Nanobody substitutions against an antitoxin domain

The target is the antitoxin Xre/MbcA/ParS-like toxin-binding domain-containing protein from Pseudomonadota.

Target sequence, possibly a single domain: MKRGQLICHCFLREALRAIRAAADQCGDLDRALFWYRNEPLPPFGYKTAEQLVSDGRTDDLLRYIASLETGAAG

Starting nanobody, numbered sequentially rather than by an antibody scheme: QVKLQESGGGLVQPGGSLRLSCASSVPISSLNSMGWYRQAPGKQRELVAGISSSGTTLYADSVKGRFTISRDDAKNTVFLQMNSLTTEDTAVYYCNAYGISGDYIYDYWGQGTQVTVSS

Predicted starting complex, target first:
């Protein structure tokens, strides 16, 4: 049923961007998928990444994901 | 189409244990992530535990140390071992498969199995 239950949001493209950004960070697509849907994010009032994308805040989310790398002083 | 069938729910006393099973109609090695969610009456569905195709696990804080998710690829089944149950664990438990296939996000859910913890 996955094709018949395609996410019918205008945010499918944004969701894929966020999931891939998280996967690039942690090297594990499956972990990134669980994080995207389930991890409450304190800087965003404990909203999940999925909720932020649904709210149209994908760019804020992507900046947050990128900030997780800066601790390494790359 | 992926079909997920939960089993193993039931009535158990506080402090007891249950083991939930989720059988998949396709090889679970072909699915990105599988997991267990639960929903108590009047509450939102919440993550309980997840497991990736590589065996990486994730748990909700409320169940860490008490619940264990595992997989058996030969049986196409994911398990949730639930120990030290309390009445707060009472809910319908749903199996989920969630991931990406080409241009699609897939999100398959089972029908749910009731877990009731009551003295």
């Amino acid at each position: 049923m996955k094709r018949g239950q395609l996410i019918c949001h205008c945010f499918l493209r944004e969701a894929l961007r966020a999931i891939r950004a998280a996967a690039d960070q942690c090297g594990d697509l499956d972990r990134a998928l669980f994080w995207y849907r389930n991890e409450p994010l304190p800087p965003f009032g404990y909203k999940t990444a999925e909720q932020l994308v649904s709210d149209g805040r994908t760019d804020d989310l992507l900046r947050y994901i990128a900030s997780l790398e800066t601790g390494a002083a790359g | 189409q992926v079909k997920l069938q939960e089993s193993g729910g039931g009535l158990v006393q506080p402090g007891g244990s249950l083991r939930l099973s989720c059988a998949s109609s396709v090889p679970i090695s072909s699915l990105n992530s599988m997991g267990w969610y639960r929903q108590a009456p009047g509450k939102q569905r919440e993550l309980v535990a997840g497991i990736s195709s590589s065996g990486t696990t994730l748990y909700a804080d409320s169940v860490k140390g008490r619940f264990t998710i595992s997989r058996d690829d030969a049986k196409n089944t994911v398990f949730l071992q639930m120990n030290s149950l309390t009445t707060e664990d009472t809910a319908v438990y749903y199996c989920n498969a969630y991931g990406i296939s080409g241009d699609y996000i897939y999100d398959y859910w089972g029908q749910g199995t009731q877990v009731t913890v009551s003295s």

The structures and outcomes described here are model-based predictions, and none has been tested experimentally.

Q: Is S52G, in the nanobody's CDR2, tolerated without loss of predicted affinity?

A: Yes, predicted affinity is about unchanged. Binder Ser52 rests against target Asp30, which glycine only grazes. Binder Thr56 meanwhile gains contact with target Arg31, perhaps offsetting the loss. The starting design remains the current lead.

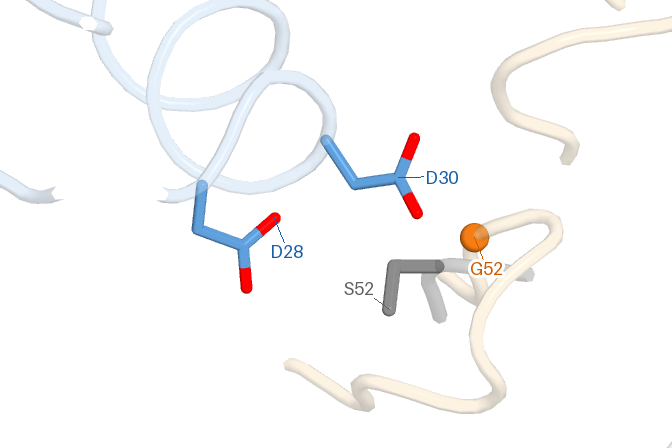
S52G near target Asp28 and Asp30, with old side chains gray, new ones orange and target residues blue. Dashes in these pictures mark polar contacts in a single prediction; some don't hold up in repeat predictions, and the text doesn't count them.

Q: Suppose someone swaps in G99P and D103T, both in CDR3. Would that be an upgrade for binding?

A: No, it is a predicted downgrade, and both are dropped. In the current lead, Gly99 brushes target Leu33 and Asp103 brushes target Leu12; the candidate has no reliable placement on the target. Proline may restrict the loop's backbone, but the two effects cannot be separated.

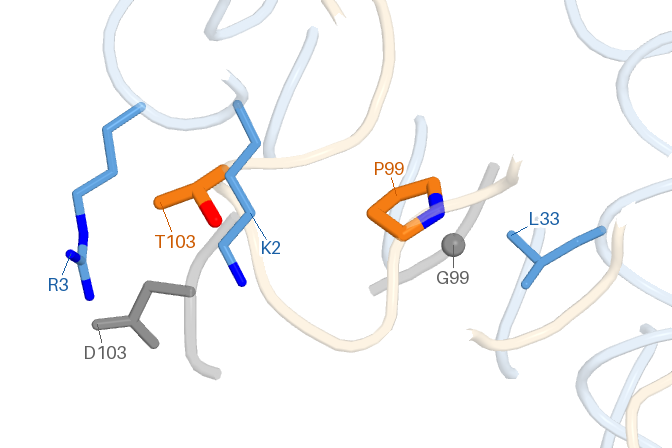
G99P and D103T overlaid on the earlier pose, with target Lys2, Arg3 and Leu33.

Q: Could you check whether G99L alone gives the target a stronger partner than the current lead?

A: It gives a weaker one in the prediction and is set aside. Binder Gly99 hardly meets target Leu33, yet with leucine there no dependable binding arrangement emerges. The loop may need glycine's small size or its backbone freedom.

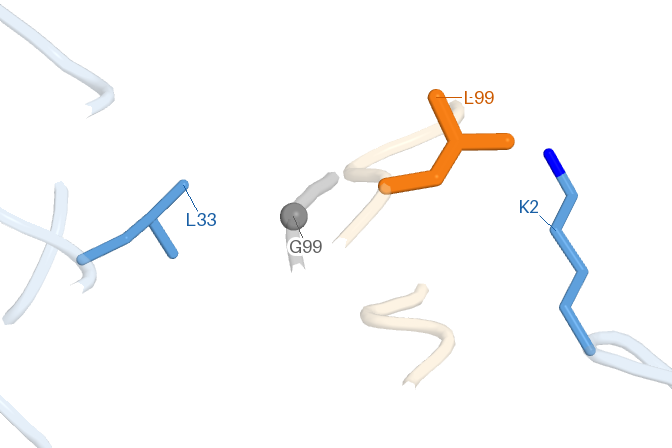
G99L overlaid on the earlier pose, with target Lys2 and Leu33.

Q: Are S33Y in CDR1 and S52K in CDR2 together likely to hurt the interaction?

A: Yes, they are predicted to hurt it, and neither is kept. Binder Ser33 lies against target Phe34, and binder Ser52 against target Asp30. With both replaced, the nanobody's position becomes uncertain. Lysine could in principle pair with aspartate, but two much larger side chains may crowd this patch.

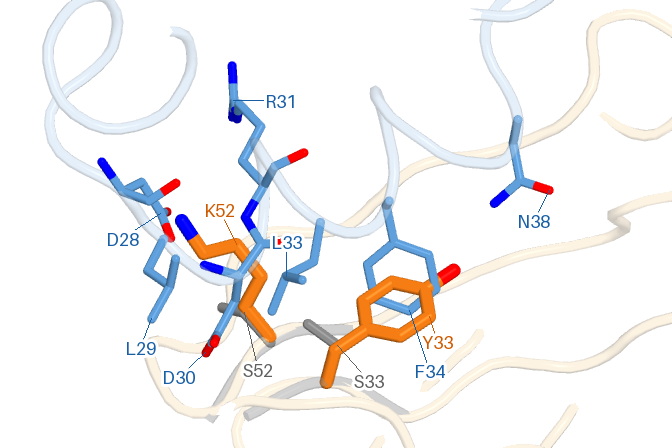
S33Y and S52K overlaid on the earlier pose, with target residues including Asp30, Leu33 and Phe34.

Q: Would S52T with N96S make a stronger or a weaker candidate for binding?

A: Weaker, the prediction suggests, so the current lead stands. Its Ser52 meets target Asp30, while its Asn96, in CDR3, just reaches target Arg37. These modest substitutions leave no trustworthy model of the complex, and the contacts do not reveal why.

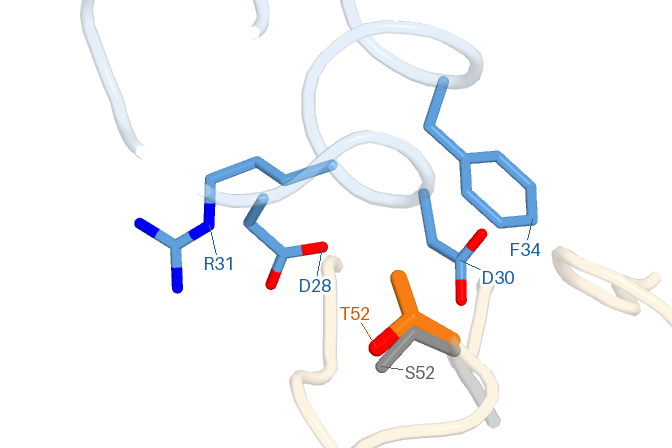
S52T overlaid on the earlier pose, with target Asp28, Asp30, Arg31 and Phe34.

Q: Are Y98K and Y108I, in CDR3, tolerated without loss of affinity?

A: No, predicted affinity falls, and the pair is discarded. Binder Tyr98 lies against target Leu33 and Arg37, whereas binder Tyr108 has no lasting contact. The candidate cannot be placed reliably. Trading a ring for a positive charge beside an arginine is a plausible cause, though Y98K is not tested alone.

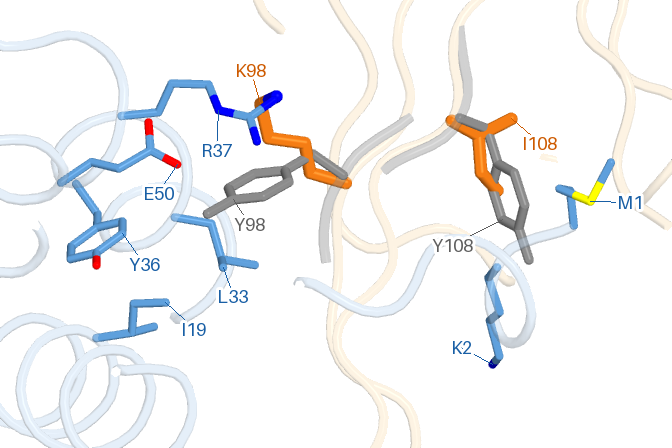
Y98K and Y108I overlaid on the earlier pose, with target residues including Leu33, Tyr36 and Arg37.

Q: Suppose someone swaps in S52V. Would that be an upgrade?

A: No, predicted binding is more of a wash, and serine stays. Valine keeps the contact with target Asp30 and also reaches target Phe34. A nonpolar side chain should suit that ring, but the extra contact brings no clear gain.

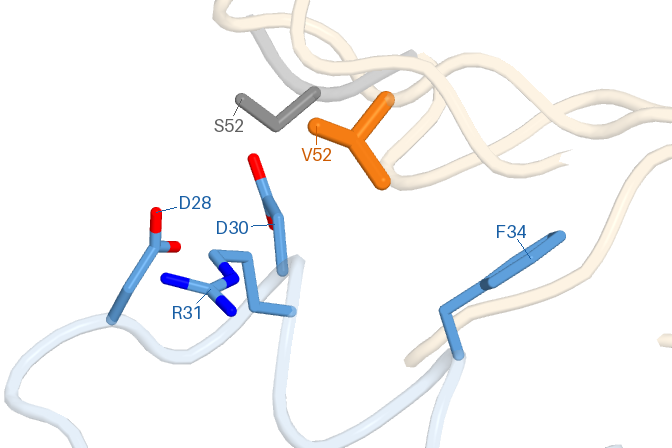
S52V with target Asp28, Asp30, Arg31 and Phe34.

Q: Could you check whether I100L, in CDR3, gives the target a stronger partner?

A: It gives an equivalent one in the model and is not adopted here. Binder Ile100 touches target Leu16, Ile19 and Leu33, while leucine touches target Leu16 and Leu29. The two isomers seem to trade one set of hydrophobic contacts for another of similar value.

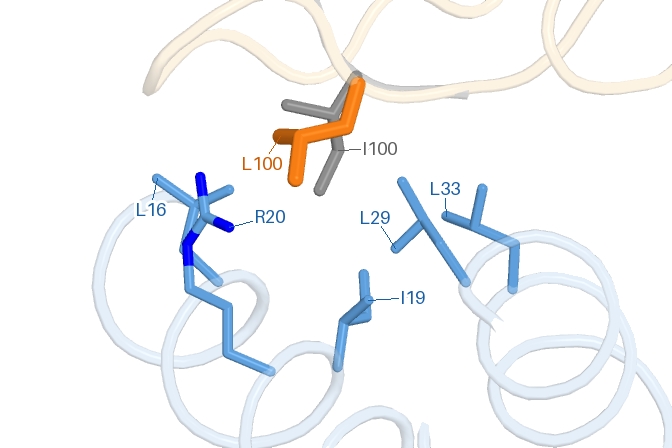
I100L with target Leu16, Ile19, Arg20, Leu29 and Leu33.

Q: Is Y104V, also in CDR3, likely to hurt the interaction?

A: No, the predicted interaction stays about the same. Neither tyrosine nor valine holds a consistent contact with the target, which probably explains why the ring is dispensable. The current lead is unchanged.

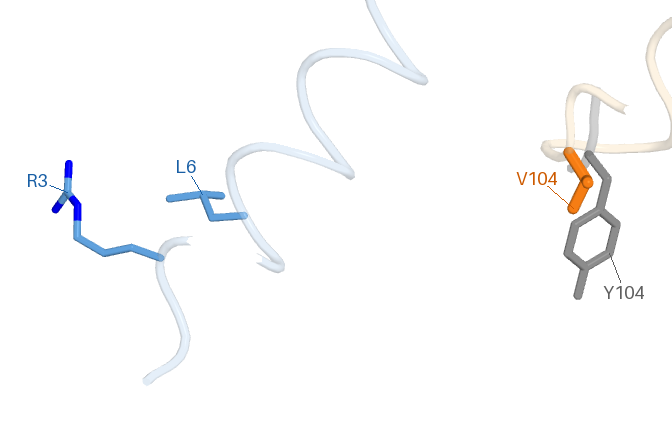
Y104V with target Arg3 and Leu6.

Q: Would I51N, in CDR2, make a stronger or a weaker candidate?

A: Neither; its computed binding seems equivalent, and isoleucine stays. Both side chains only skim target Phe34, so polarity here may matter little to the interface. Binder Thr56 picks up contact with target Arg31, without evident benefit.

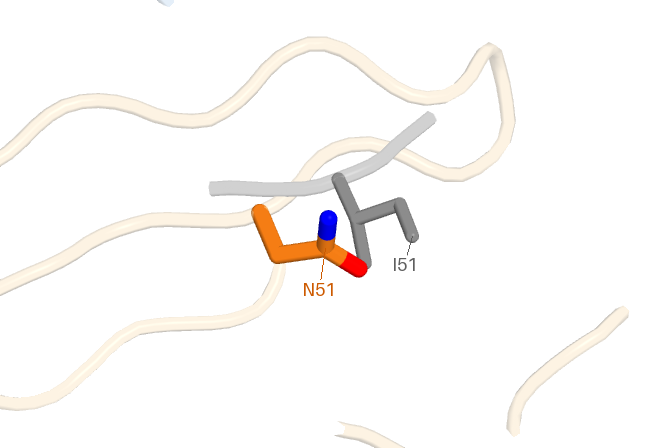
I51N, with no target residue near enough to be drawn.

Q: Is T56Y, in CDR2, tolerated without loss of affinity?

A: Yes, and predicted affinity even improves. Binder Thr56 makes only glancing contact with target Asp28 and Arg31, whereas tyrosine settles against target Arg31 and Phe34. Its broad ring probably offers the arginine and phenylalanine a surface that threonine cannot. This candidate becomes the current lead.

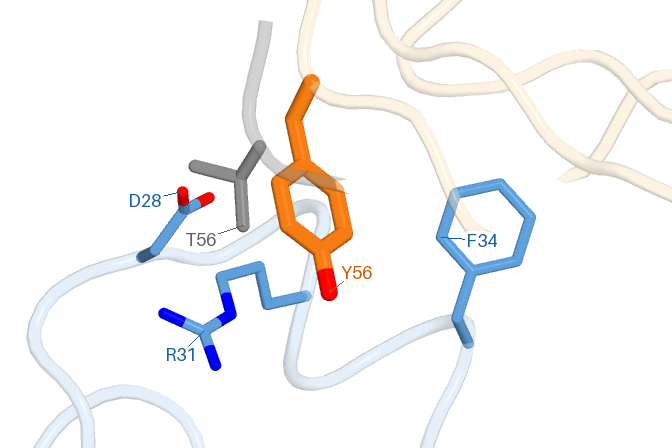
T56Y with target Asp28, Arg31 and Phe34.

Q: Suppose someone adds Y98F and I100L in CDR3. Would that be an upgrade?

A: Yes, a predicted upgrade, and both join the current lead. Binder Phe98 keeps tyrosine's contacts with target Leu33 and Arg37 and adds target Tyr36. Binder Leu100 retains target Leu16 and Ile19 while exchanging Leu33 for Leu29. Losing the hydroxyl may help the ring fit this largely nonpolar surface. I100L alone is neutral in the starting design, but Y98F is never isolated, so the gain belongs to the pair.

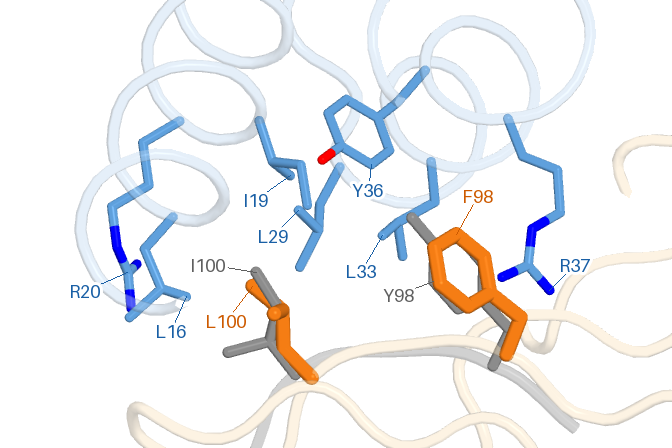
Y98F and I100L with target residues including Leu16, Ile19, Leu29, Leu33, Tyr36 and Arg37.

Q: Could you check whether L100S gives the target a stronger partner than the current lead?

A: It gives a weaker one, by prediction, so leucine stays. Binder Leu100 nestles among target Leu16, Ile19 and Leu29, while serine scarcely reaches target Leu16 and Leu33. A short polar side chain probably leaves this hydrophobic patch poorly covered.

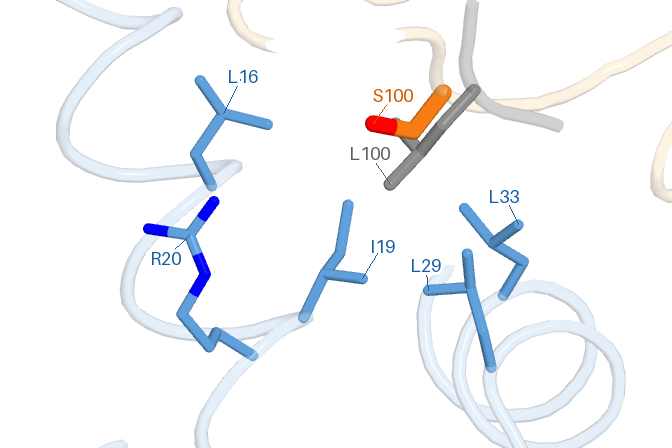
L100S with target Leu16, Ile19, Arg20, Leu29 and Leu33.

Q: Could you let me know whether S33T, in CDR1, is likely to hurt the interaction?

A: No, it is predicted to help a great deal, and it enters the current lead. Binder Ser33 leans on target Phe34 alone, while threonine also engages target Asp30 and Leu33. Its added methyl group seems to fill a small gap without sacrificing the hydroxyl.

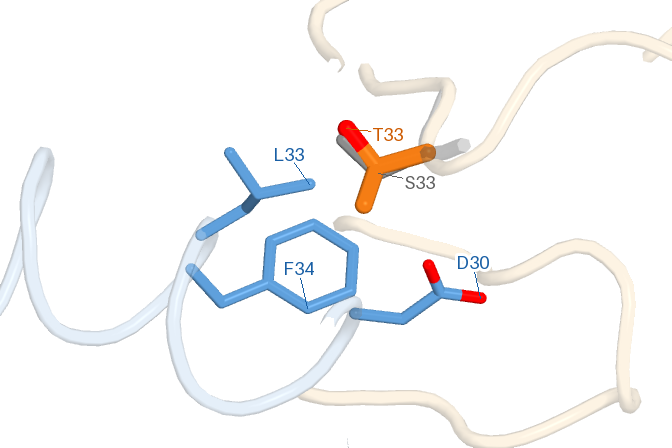
S33T with target Asp30, Leu33 and Phe34.

Q: Would Y56V with G99K make a stronger or a weaker candidate?

A: Far weaker, according to the model, and neither is retained. Binder Val56 keeps target Arg31 but loses tyrosine's contact with target Phe34, and binder Lys99 lacks even glycine's faint touch on target Leu33. The hydrogen bonds from binder Asn32 and Ser53 to target Asp30 also vanish, as does the contact of binder Phe98 with target Tyr36. The disturbance thus reaches all three loops, and either substitution could contribute.

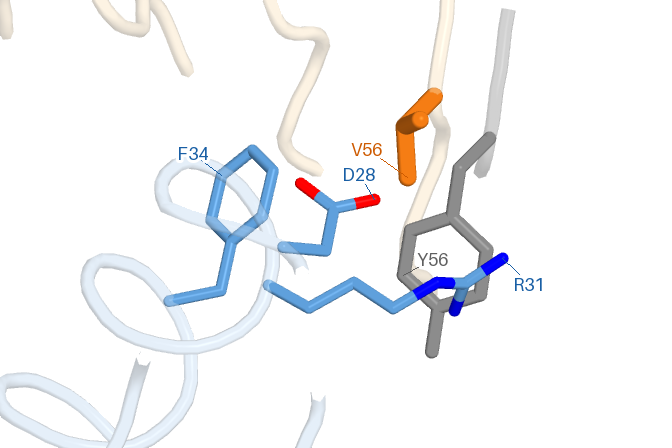
Y56V with target Asp28, Arg31 and Phe34.

Q: Is S52N tolerated without loss of affinity?

A: No, predicted affinity drops, and serine is kept. Asparagine preserves serine's contact with target Asp30 and even adds a hydrogen bond to it, so the contacts do not explain the decline. A new hydrogen bond need not be a net gain.

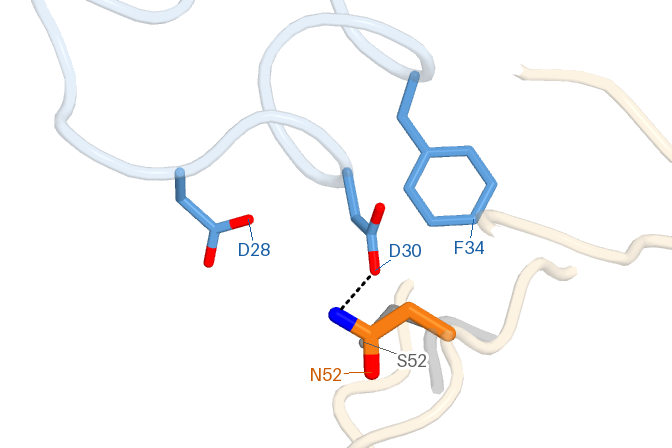
S52N with target Asp28, Asp30 and Phe34.

Q: Suppose someone swaps in N32Q in CDR1 and G99V in CDR3. Would that be an upgrade?

A: No, it is a large predicted downgrade, and both are dropped. Binder Gln32 keeps asparagine's hydrogen bond to target Asp30 and contact with target Leu33, and binder Val99, like glycine, only grazes that leucine. The nanobody shifts, however. Its Thr33 leaves target Asp30 and Leu33 and bonds to the backbone of target Phe34, its Ser52 moves from target Asp30 to Phe34, and its Leu58 reaches target Glu39. The new contacts apparently fail to replace the old fit.

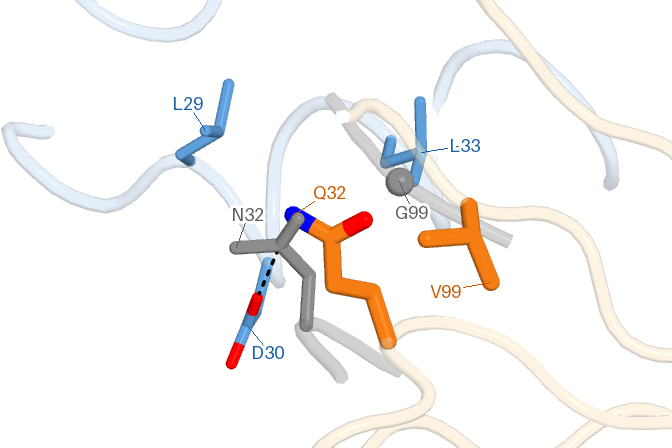
N32Q and G99V with target Leu29, Asp30 and Leu33.

Q: Could you check whether T33M gives the target a stronger partner?

A: It gives a far weaker one in the prediction, so threonine stays. Methionine still meets target Asp30 and Phe34 but loses target Leu33. A long, flexible side chain probably cannot reproduce the close fit of compact, branched threonine.

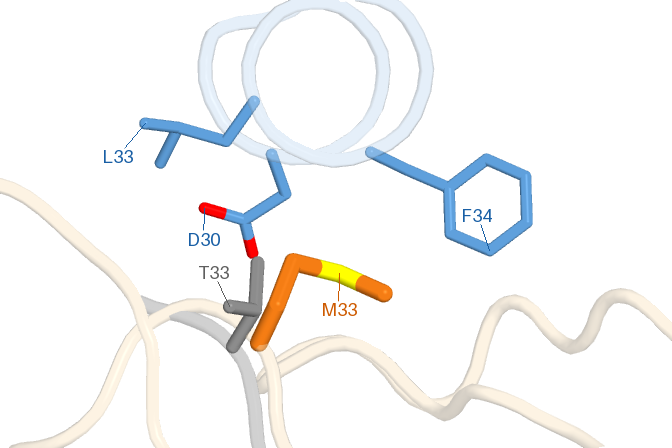
T33M with target Asp30, Leu33 and Phe34.

Q: Are I51V in CDR2 and I105R in CDR3 likely to hurt the interaction?

A: Yes, they are predicted to hurt it badly, and the current lead stands. Binder Ile51 hardly contacts target Phe34, but binder Ile105 sits against target Leu12, Ala15 and Leu16. The candidate finds no convincing bound position. A charge on that hydrophobic patch is the likelier cause, since position 51 tolerates asparagine in the starting design, but I105R is not tested alone.

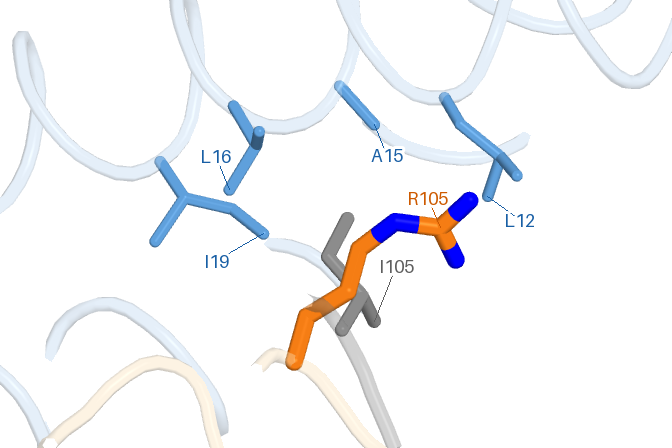
I105R overlaid on the earlier pose, with target Leu12, Ala15, Leu16 and Ile19.

The best design overall carries S33T, T56Y, Y98F and I100L, and is predicted to bind far better than the starting nanobody.

Final sequence: QVKLQESGGGLVQPGGSLRLSCASSVPISSLNTMGWYRQAPGKQRELVAGISSSGYTLYADSVKGRFTISRDDAKNTVFLQMNSLTTEDTAVYYCNAFGLSGDYIYDYWGQGTQVTVSS

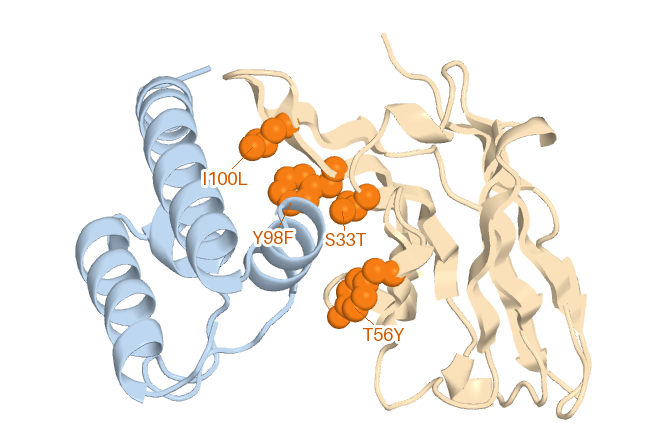
The whole final complex, with the target pale blue, the binder pale orange and side chains that differ from the start as orange spheres.

The predictions favor a binder that covers the nonpolar faces of the target's helices with closely fitting side chains. That means compact threonine at binder position 33, against target Asp30, Leu33 and Phe34. It also means aromatic rings at binder position 56, against target Arg31 and Phe34, and at position 98, against target Leu33, Tyr36 and Arg37. Aliphatic side chains at binder positions 100 and 105 cover the patch around target Leu16.

Polar contacts complete the modelled interface, although their individual value is untested. Binder Asn32 and Ser53 hydrogen-bond to target Asp30, and binder framework Tyr37 to target Asn38. Binder Asp103 and Asp107 form salt bridges with target Arg20 and Arg37 respectively, though Asp107 also lies near the like charge of target Glu50.

The predictions also favor keeping binder Gly99, since every candidate that replaces it fares worse, although only leucine is tried alone. At binder position 52, serine, glycine and valine do about equally well, and asparagine does worse. Long or bulky side chains at binder position 33 and a small polar one at 100 appear best avoided, as do positive charges at 98 and 105, on the weaker evidence of paired substitutions.